Substitutions in a nanobody against a dynein light chain

The target is a dynein light chain from Schistosomatidae.

Target sequence: MKEYEVAIINSSMPTDVEEYAAQAASEAINMDSDLSSIAHFIKRNFDRKYKTTWQCVVGKNFCGSFTHETGDFIHFKLENLTFLLFRSIKPKTQVLHTDSSSTQ

Starting nanobody, numbered sequentially along the chain: EVQLVESGGGLVQPGGSLRLSCAASGFTFSDYFMSWVRQAPGKGLEWIGRINSSGSTKYNPSLKSLVTISRDNSKNTLYLQMNSLRAEDTATYYCARGLGVGLSVPPGNVRAFKYWGQGTTVTVSS

Every structure described here, and every gain, loss or lack of change in binding, is computed rather than measured.

With V101H in CDR3, the binder is predicted to hold the target less tightly. Neither the starting design nor the mutant has a reliable modelled placement, so there are no contacts to explain the difference. The starting design remains the parent sequence, the one on which the next mutant is built.

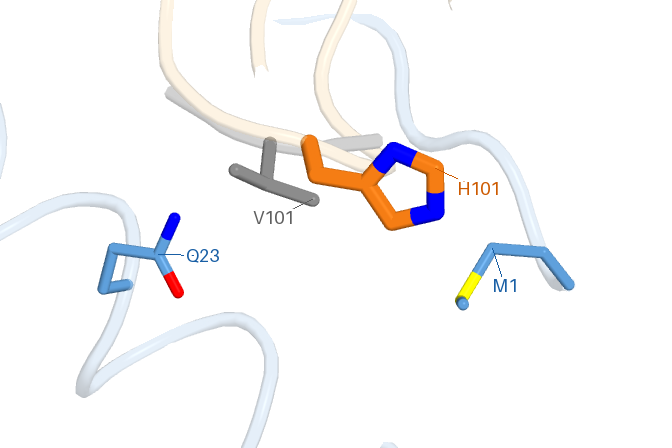
Binder substitution V101H with target M1 and Q23, showing the old side chain in gray, the new one in orange and target residues in blue. These views use one predicted model apiece and draw its polar contacts as dashes; the text counts only contacts that most of the models share.

V101P and S104A, applied together in CDR3, yield a binder predicted to be tighter. A defined complex now emerges. Binder P101 rests against target M1 and makes a backbone hydrogen bond to target Q23, while the backbone of A104 pairs with that of target Y4 and V6. Proline restricts backbone motion and may help shape the loop for this pairing, though neither substitution can be credited alone. Both enter the parent sequence.

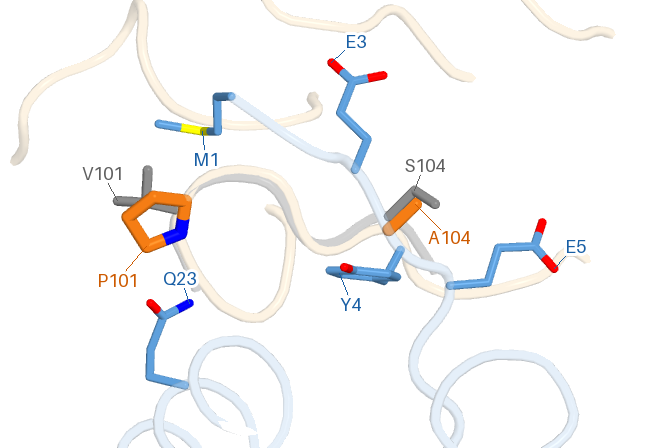
V101P and S104A with target M1, E3, Y4, E5 and Q23.

The predicted effect of L103V with A112V on affinity is strongly detrimental. In the parent's CDR3, L103 lies among target Y4, V6, A22 and Q23, and A112 touches target I8. The mutant has no reliable placement. Valine may be too short to span strand and helix at 103, too bulky at 112, or both.

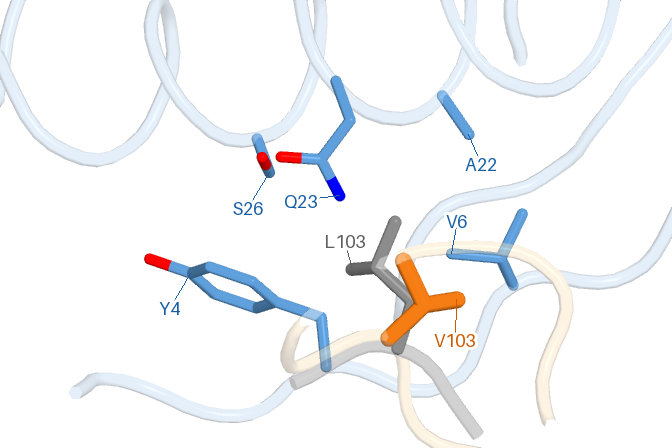
L103V laid onto the parent's pose, with target Y4, V6, A22, Q23 and S26.

For N52W in CDR2, modelled binding is greatly reduced relative to the parent sequence. Binder N52 sits against target E3 and hydrogen bonds to it, whereas the mutant cannot be placed with confidence. A large indole ring is probably a poor fit for this small polar contact.

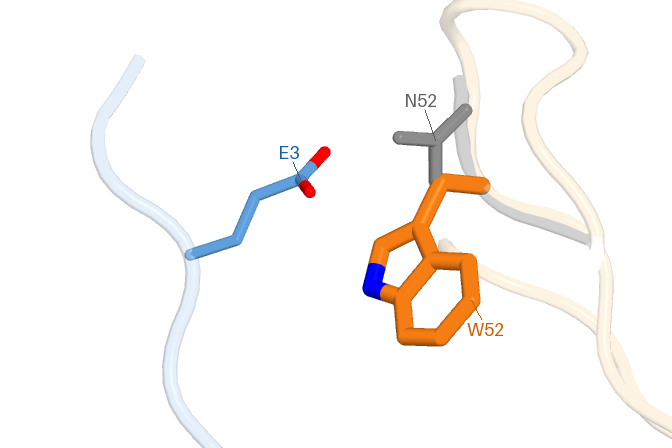
N52W laid onto the parent's pose, with target E3.

Next come N52H and L99Y, and predicted affinity is much worse. The substitutions alter both the hydrogen-bond partner of target E3 and a CDR3 leucine that lies against target V6 and I8. No defined complex remains. Either ring could disturb the fit, and this mutant does not separate them.

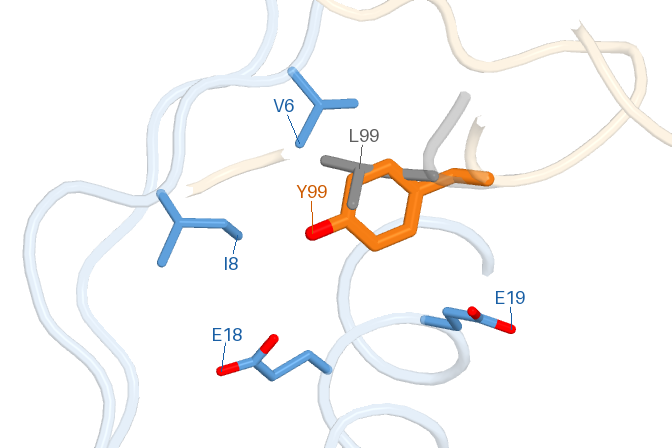
L99Y with target V6, I8, E18 and E19.

With K114R in CDR3, the binder is predicted to grip the target more tightly. Lysine and arginine both contact target T15 and form a salt bridge with target E18, so the contacts alone do not explain the gain. Arginine's broad guanidinium group may meet this helix with better geometry. R114 joins the parent sequence.

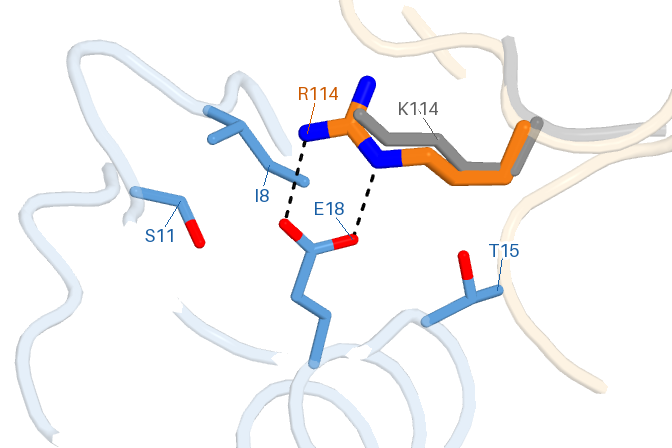
K114R with target I8, S11, T15 and E18.

R97Y and P101G, applied to this parent's CDR3, yield a far looser binder in the prediction. Beforehand, R97 forms a salt bridge with target E19 and P101 touches target M1. Afterwards the binding mode is uncertain. Removing the charge and making the loop more flexible are both plausible causes.

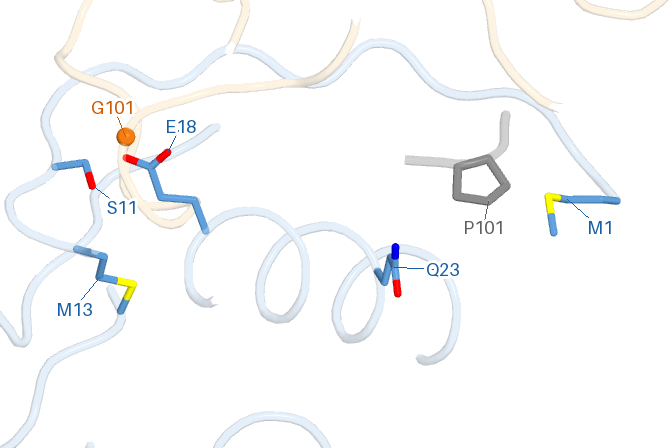
P101G laid onto the parent's pose, with target M1, S11, M13, E18 and Q23.

The expected effect of R97F with L99Y on affinity is severely detrimental, and the mutant has no well-defined position on the target. Phenylalanine cannot reproduce the salt bridge from R97 to target E19. Tyrosine may also fit less well than leucine against the aliphatic side chains of target V6 and I8.

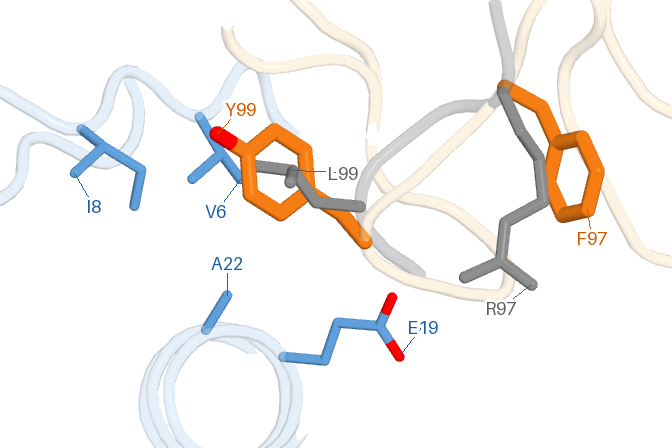
R97F and L99Y with target V6, I8, E19 and A22.

For L103K with Y115R, computed binding falls far below that of the parent sequence. In the parent, L103 occupies the largely nonpolar patch around target Y4, V6 and A22. Y115, also in CDR3, lies against target T15 and E19 and hydrogen bonds to the latter. The mutant gives no dependable complex. Burying a lysine is probably costly, and arginine may be a poor replacement for the ring even beside a glutamate.

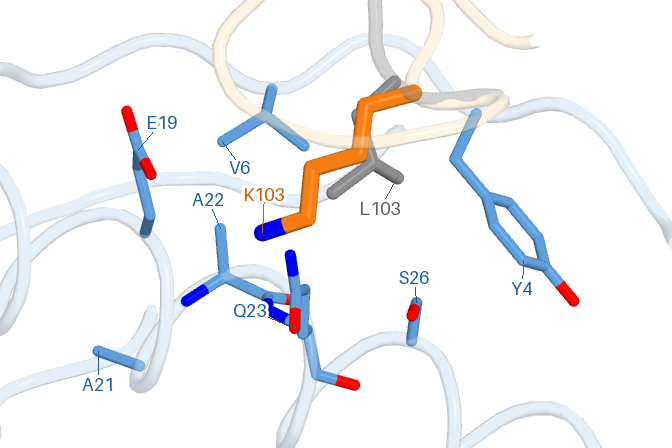
L103K laid onto the parent's pose, with target Y4, V6, E19, A21, A22, Q23 and S26.

The next mutant carries R111Y and Y115T, and its predicted affinity drops sharply, with no reliable placement. Binder R111 in CDR3 has no consistent target contact in the parent, so suspicion falls on Y115T: threonine probably lacks the reach to cover target T15 and E19 as tyrosine does. An indirect effect of R111Y remains possible.

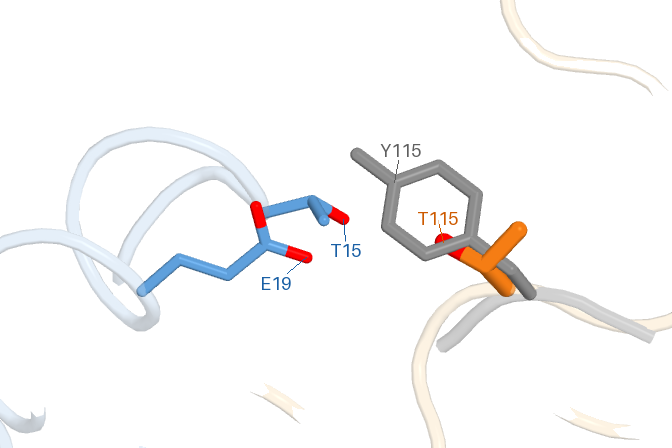
Y115T with target T15 and E19.

With G102Y and A112S in CDR3, the binder is predicted to hold the target much more tightly. Binder G102 offers only backbone hydrogen bonding to target Y4. Y102 keeps this and adds a side chain that lies against target M1 and E3. At binder position 112, alanine's nonpolar contact with target I8 gives way to a hydrogen bond from serine to that residue's backbone.

Elsewhere, binder R50 loses its packing against target E5, K58 its salt bridge to the same glutamate, and N109 its hydrogen bond to the target I8 backbone. The new contacts appear to outweigh these losses, although the share of each substitution is unknown. Both are carried into the parent sequence.

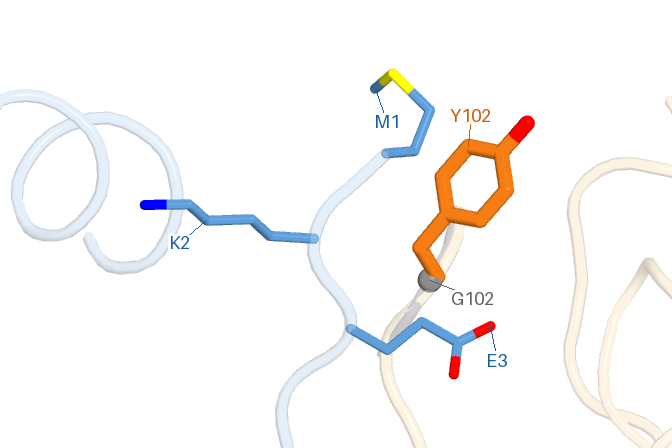
G102Y with target M1, K2 and E3.

S53G and P101E, applied to the new parent, yield a binder expected to be much looser. S53 in CDR2 only grazes target E3, and P101 now rests against target Q23. The mutant cannot be placed reliably. Glutamate removes proline's constraint and brings negative charge toward an acidic surface, which may explain the loss, though glycine could also loosen CDR2.

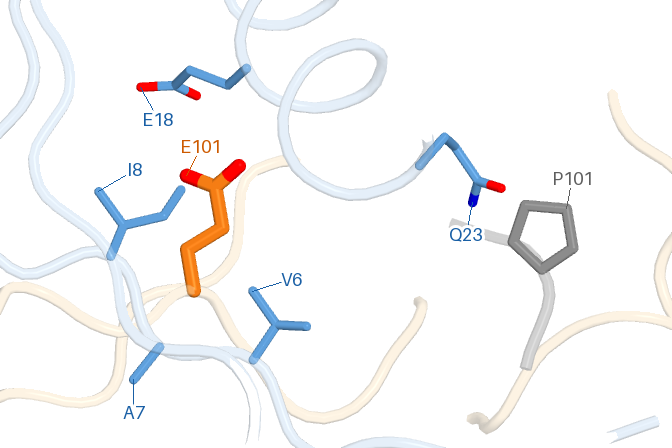
P101E laid onto the parent's pose, with target V6, A7, I8, E18 and Q23.

The predicted effect of R97S on affinity is strongly detrimental. Serine is too short and lacks the charge to replace the salt bridge to target E19, and no defined complex remains. Unlike the earlier mutants at 97, this one isolates the position. All three replacements remove the positive charge, which suggests that the salt bridge anchors the binder.

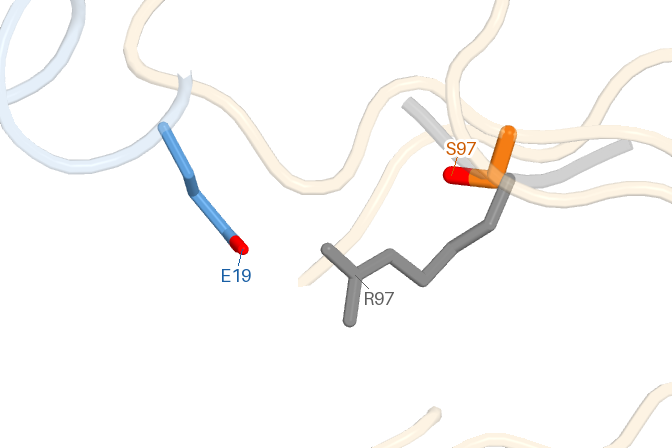
R97S laid onto the parent's pose, with target E19.

For N52K, modelled binding is reduced relative to the parent sequence. Lysine stays against target E3 and exchanges asparagine's hydrogen bond for a salt bridge, but nearby binder R50 loses its own salt bridge to target E5. A new charge pair can thus come at the expense of an existing one. Together with the tryptophan and histidine mutants, this suggests that compact asparagine fits here better than larger side chains.

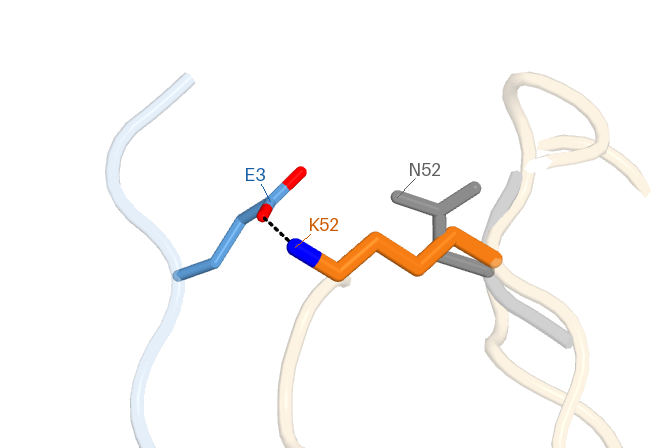
N52K with target E3.

Next are R50K and R114Y, and predicted affinity is far worse. In the parent, R50 in CDR2 pairs with target E5, while R114 lies along target T15 and E18 and pairs with the latter. The mutant's placement is uncertain. Lysine keeps the charge at 50 but may lack the reach, and a rigid tyrosine at 114 may sit badly against the helix.

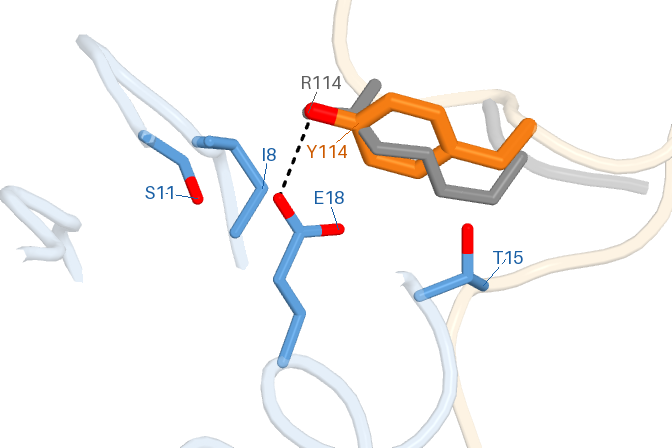
R114Y with target I8, S11, T15 and E18.

With N109Y and R114L in CDR3, the binder is predicted to hold the target about as tightly as before. Y109 keeps asparagine's contact with target A7 and also reaches target I9. L114 gives up the salt bridge but still touches target T15 and E18 and adds target I8, while binder L103 gains contacts with target Q23 and S26. Broader packing may offset the lost charge pair. The parent sequence stays unchanged.

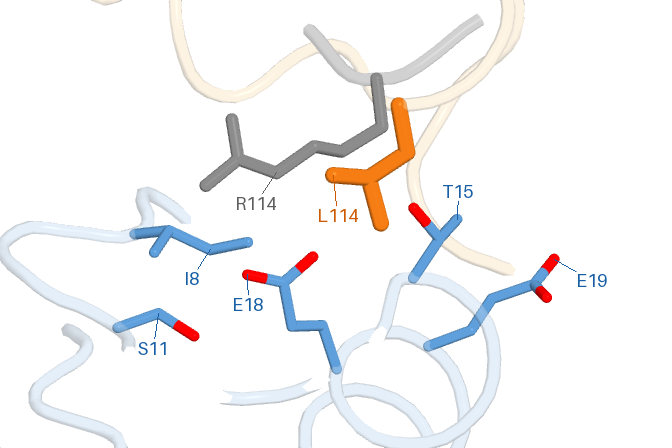
R114L with target I8, S11, T15, E18 and E19.

A104V, applied to the same parent, yields a binder predicted to be far looser. Valine preserves the backbone pairing with target Y4 and V6 and adds contact with target E5. Binder L99 also gains contacts with target A22 and Q23, and R114 with target I8. However, R50 loses its salt bridge to target E5, and N52 loses both its hydrogen bond and its packing with target E3. The branched side chain may crowd CDR2 away from these glutamates, at a cost the added contacts do not repay.

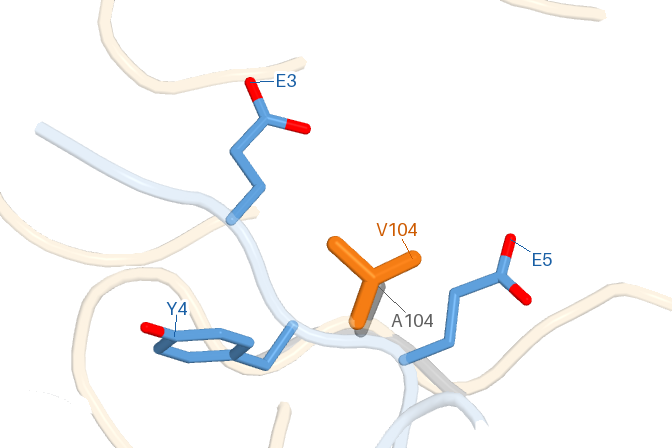
A104V with target E3, Y4 and E5.

The best design overall carries V101P, G102Y, S104A, A112S and K114R. It is predicted to bind far better than the starting nanobody, with a confidently modelled interface.

Final sequence: EVQLVESGGGLVQPGGSLRLSCAASGFTFSDYFMSWVRQAPGKGLEWIGRINSSGSTKYNPSLKSLVTISRDNSKNTLYLQMNSLRAEDTATYYCARGLGPYLAVPPGNVRSFRYWGQGTTVTVSS

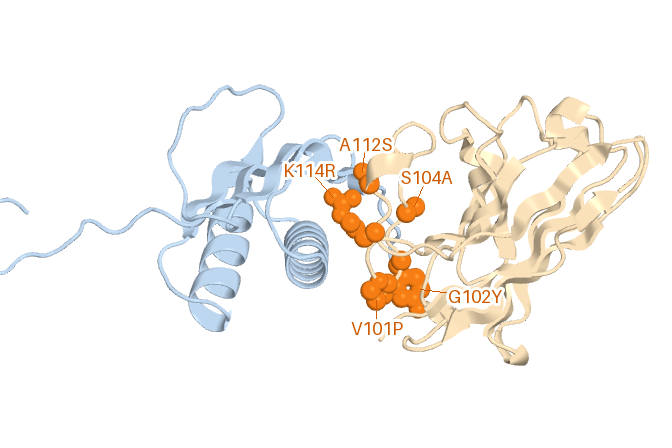
The whole final complex, with the target in pale blue, the binder in pale orange and side chains that differ from the start as orange spheres.

Against this target, the predictions favor a CDR3 whose backbone at 102 and 104 pairs with target Y4 and V6. Proline at 101 with a small alanine at 104 suits this arrangement. So does tyrosine at 102, covering target M1 and E3, combined with serine at 112, bonding to the target I8 backbone. Each pair is supported only as a pair. Binder L99 and L103 supply nonpolar contact across target Y4, V6, I8 and A22. Binder P106 lies along target E5 to A7, and F33 touches target E3, though neither is varied here.

Around this core, the predictions favor partners for the target's glutamates: arginine at 97 and tyrosine at 115 for E19, arginine at 50 for E5, and compact asparagine at 52 for E3. At 114, arginine is preferred to lysine opposite target E18, although leucine is tolerated when accompanied by tyrosine at 109.

The clearest things to avoid are removing the arginine at 97 and adding bulk at 52 or 104. Paired substitutions also argue, less directly, against tyrosine at 99, glycine or glutamate at 101, a shorter or charged side chain at 103, and loss of the ring at 115.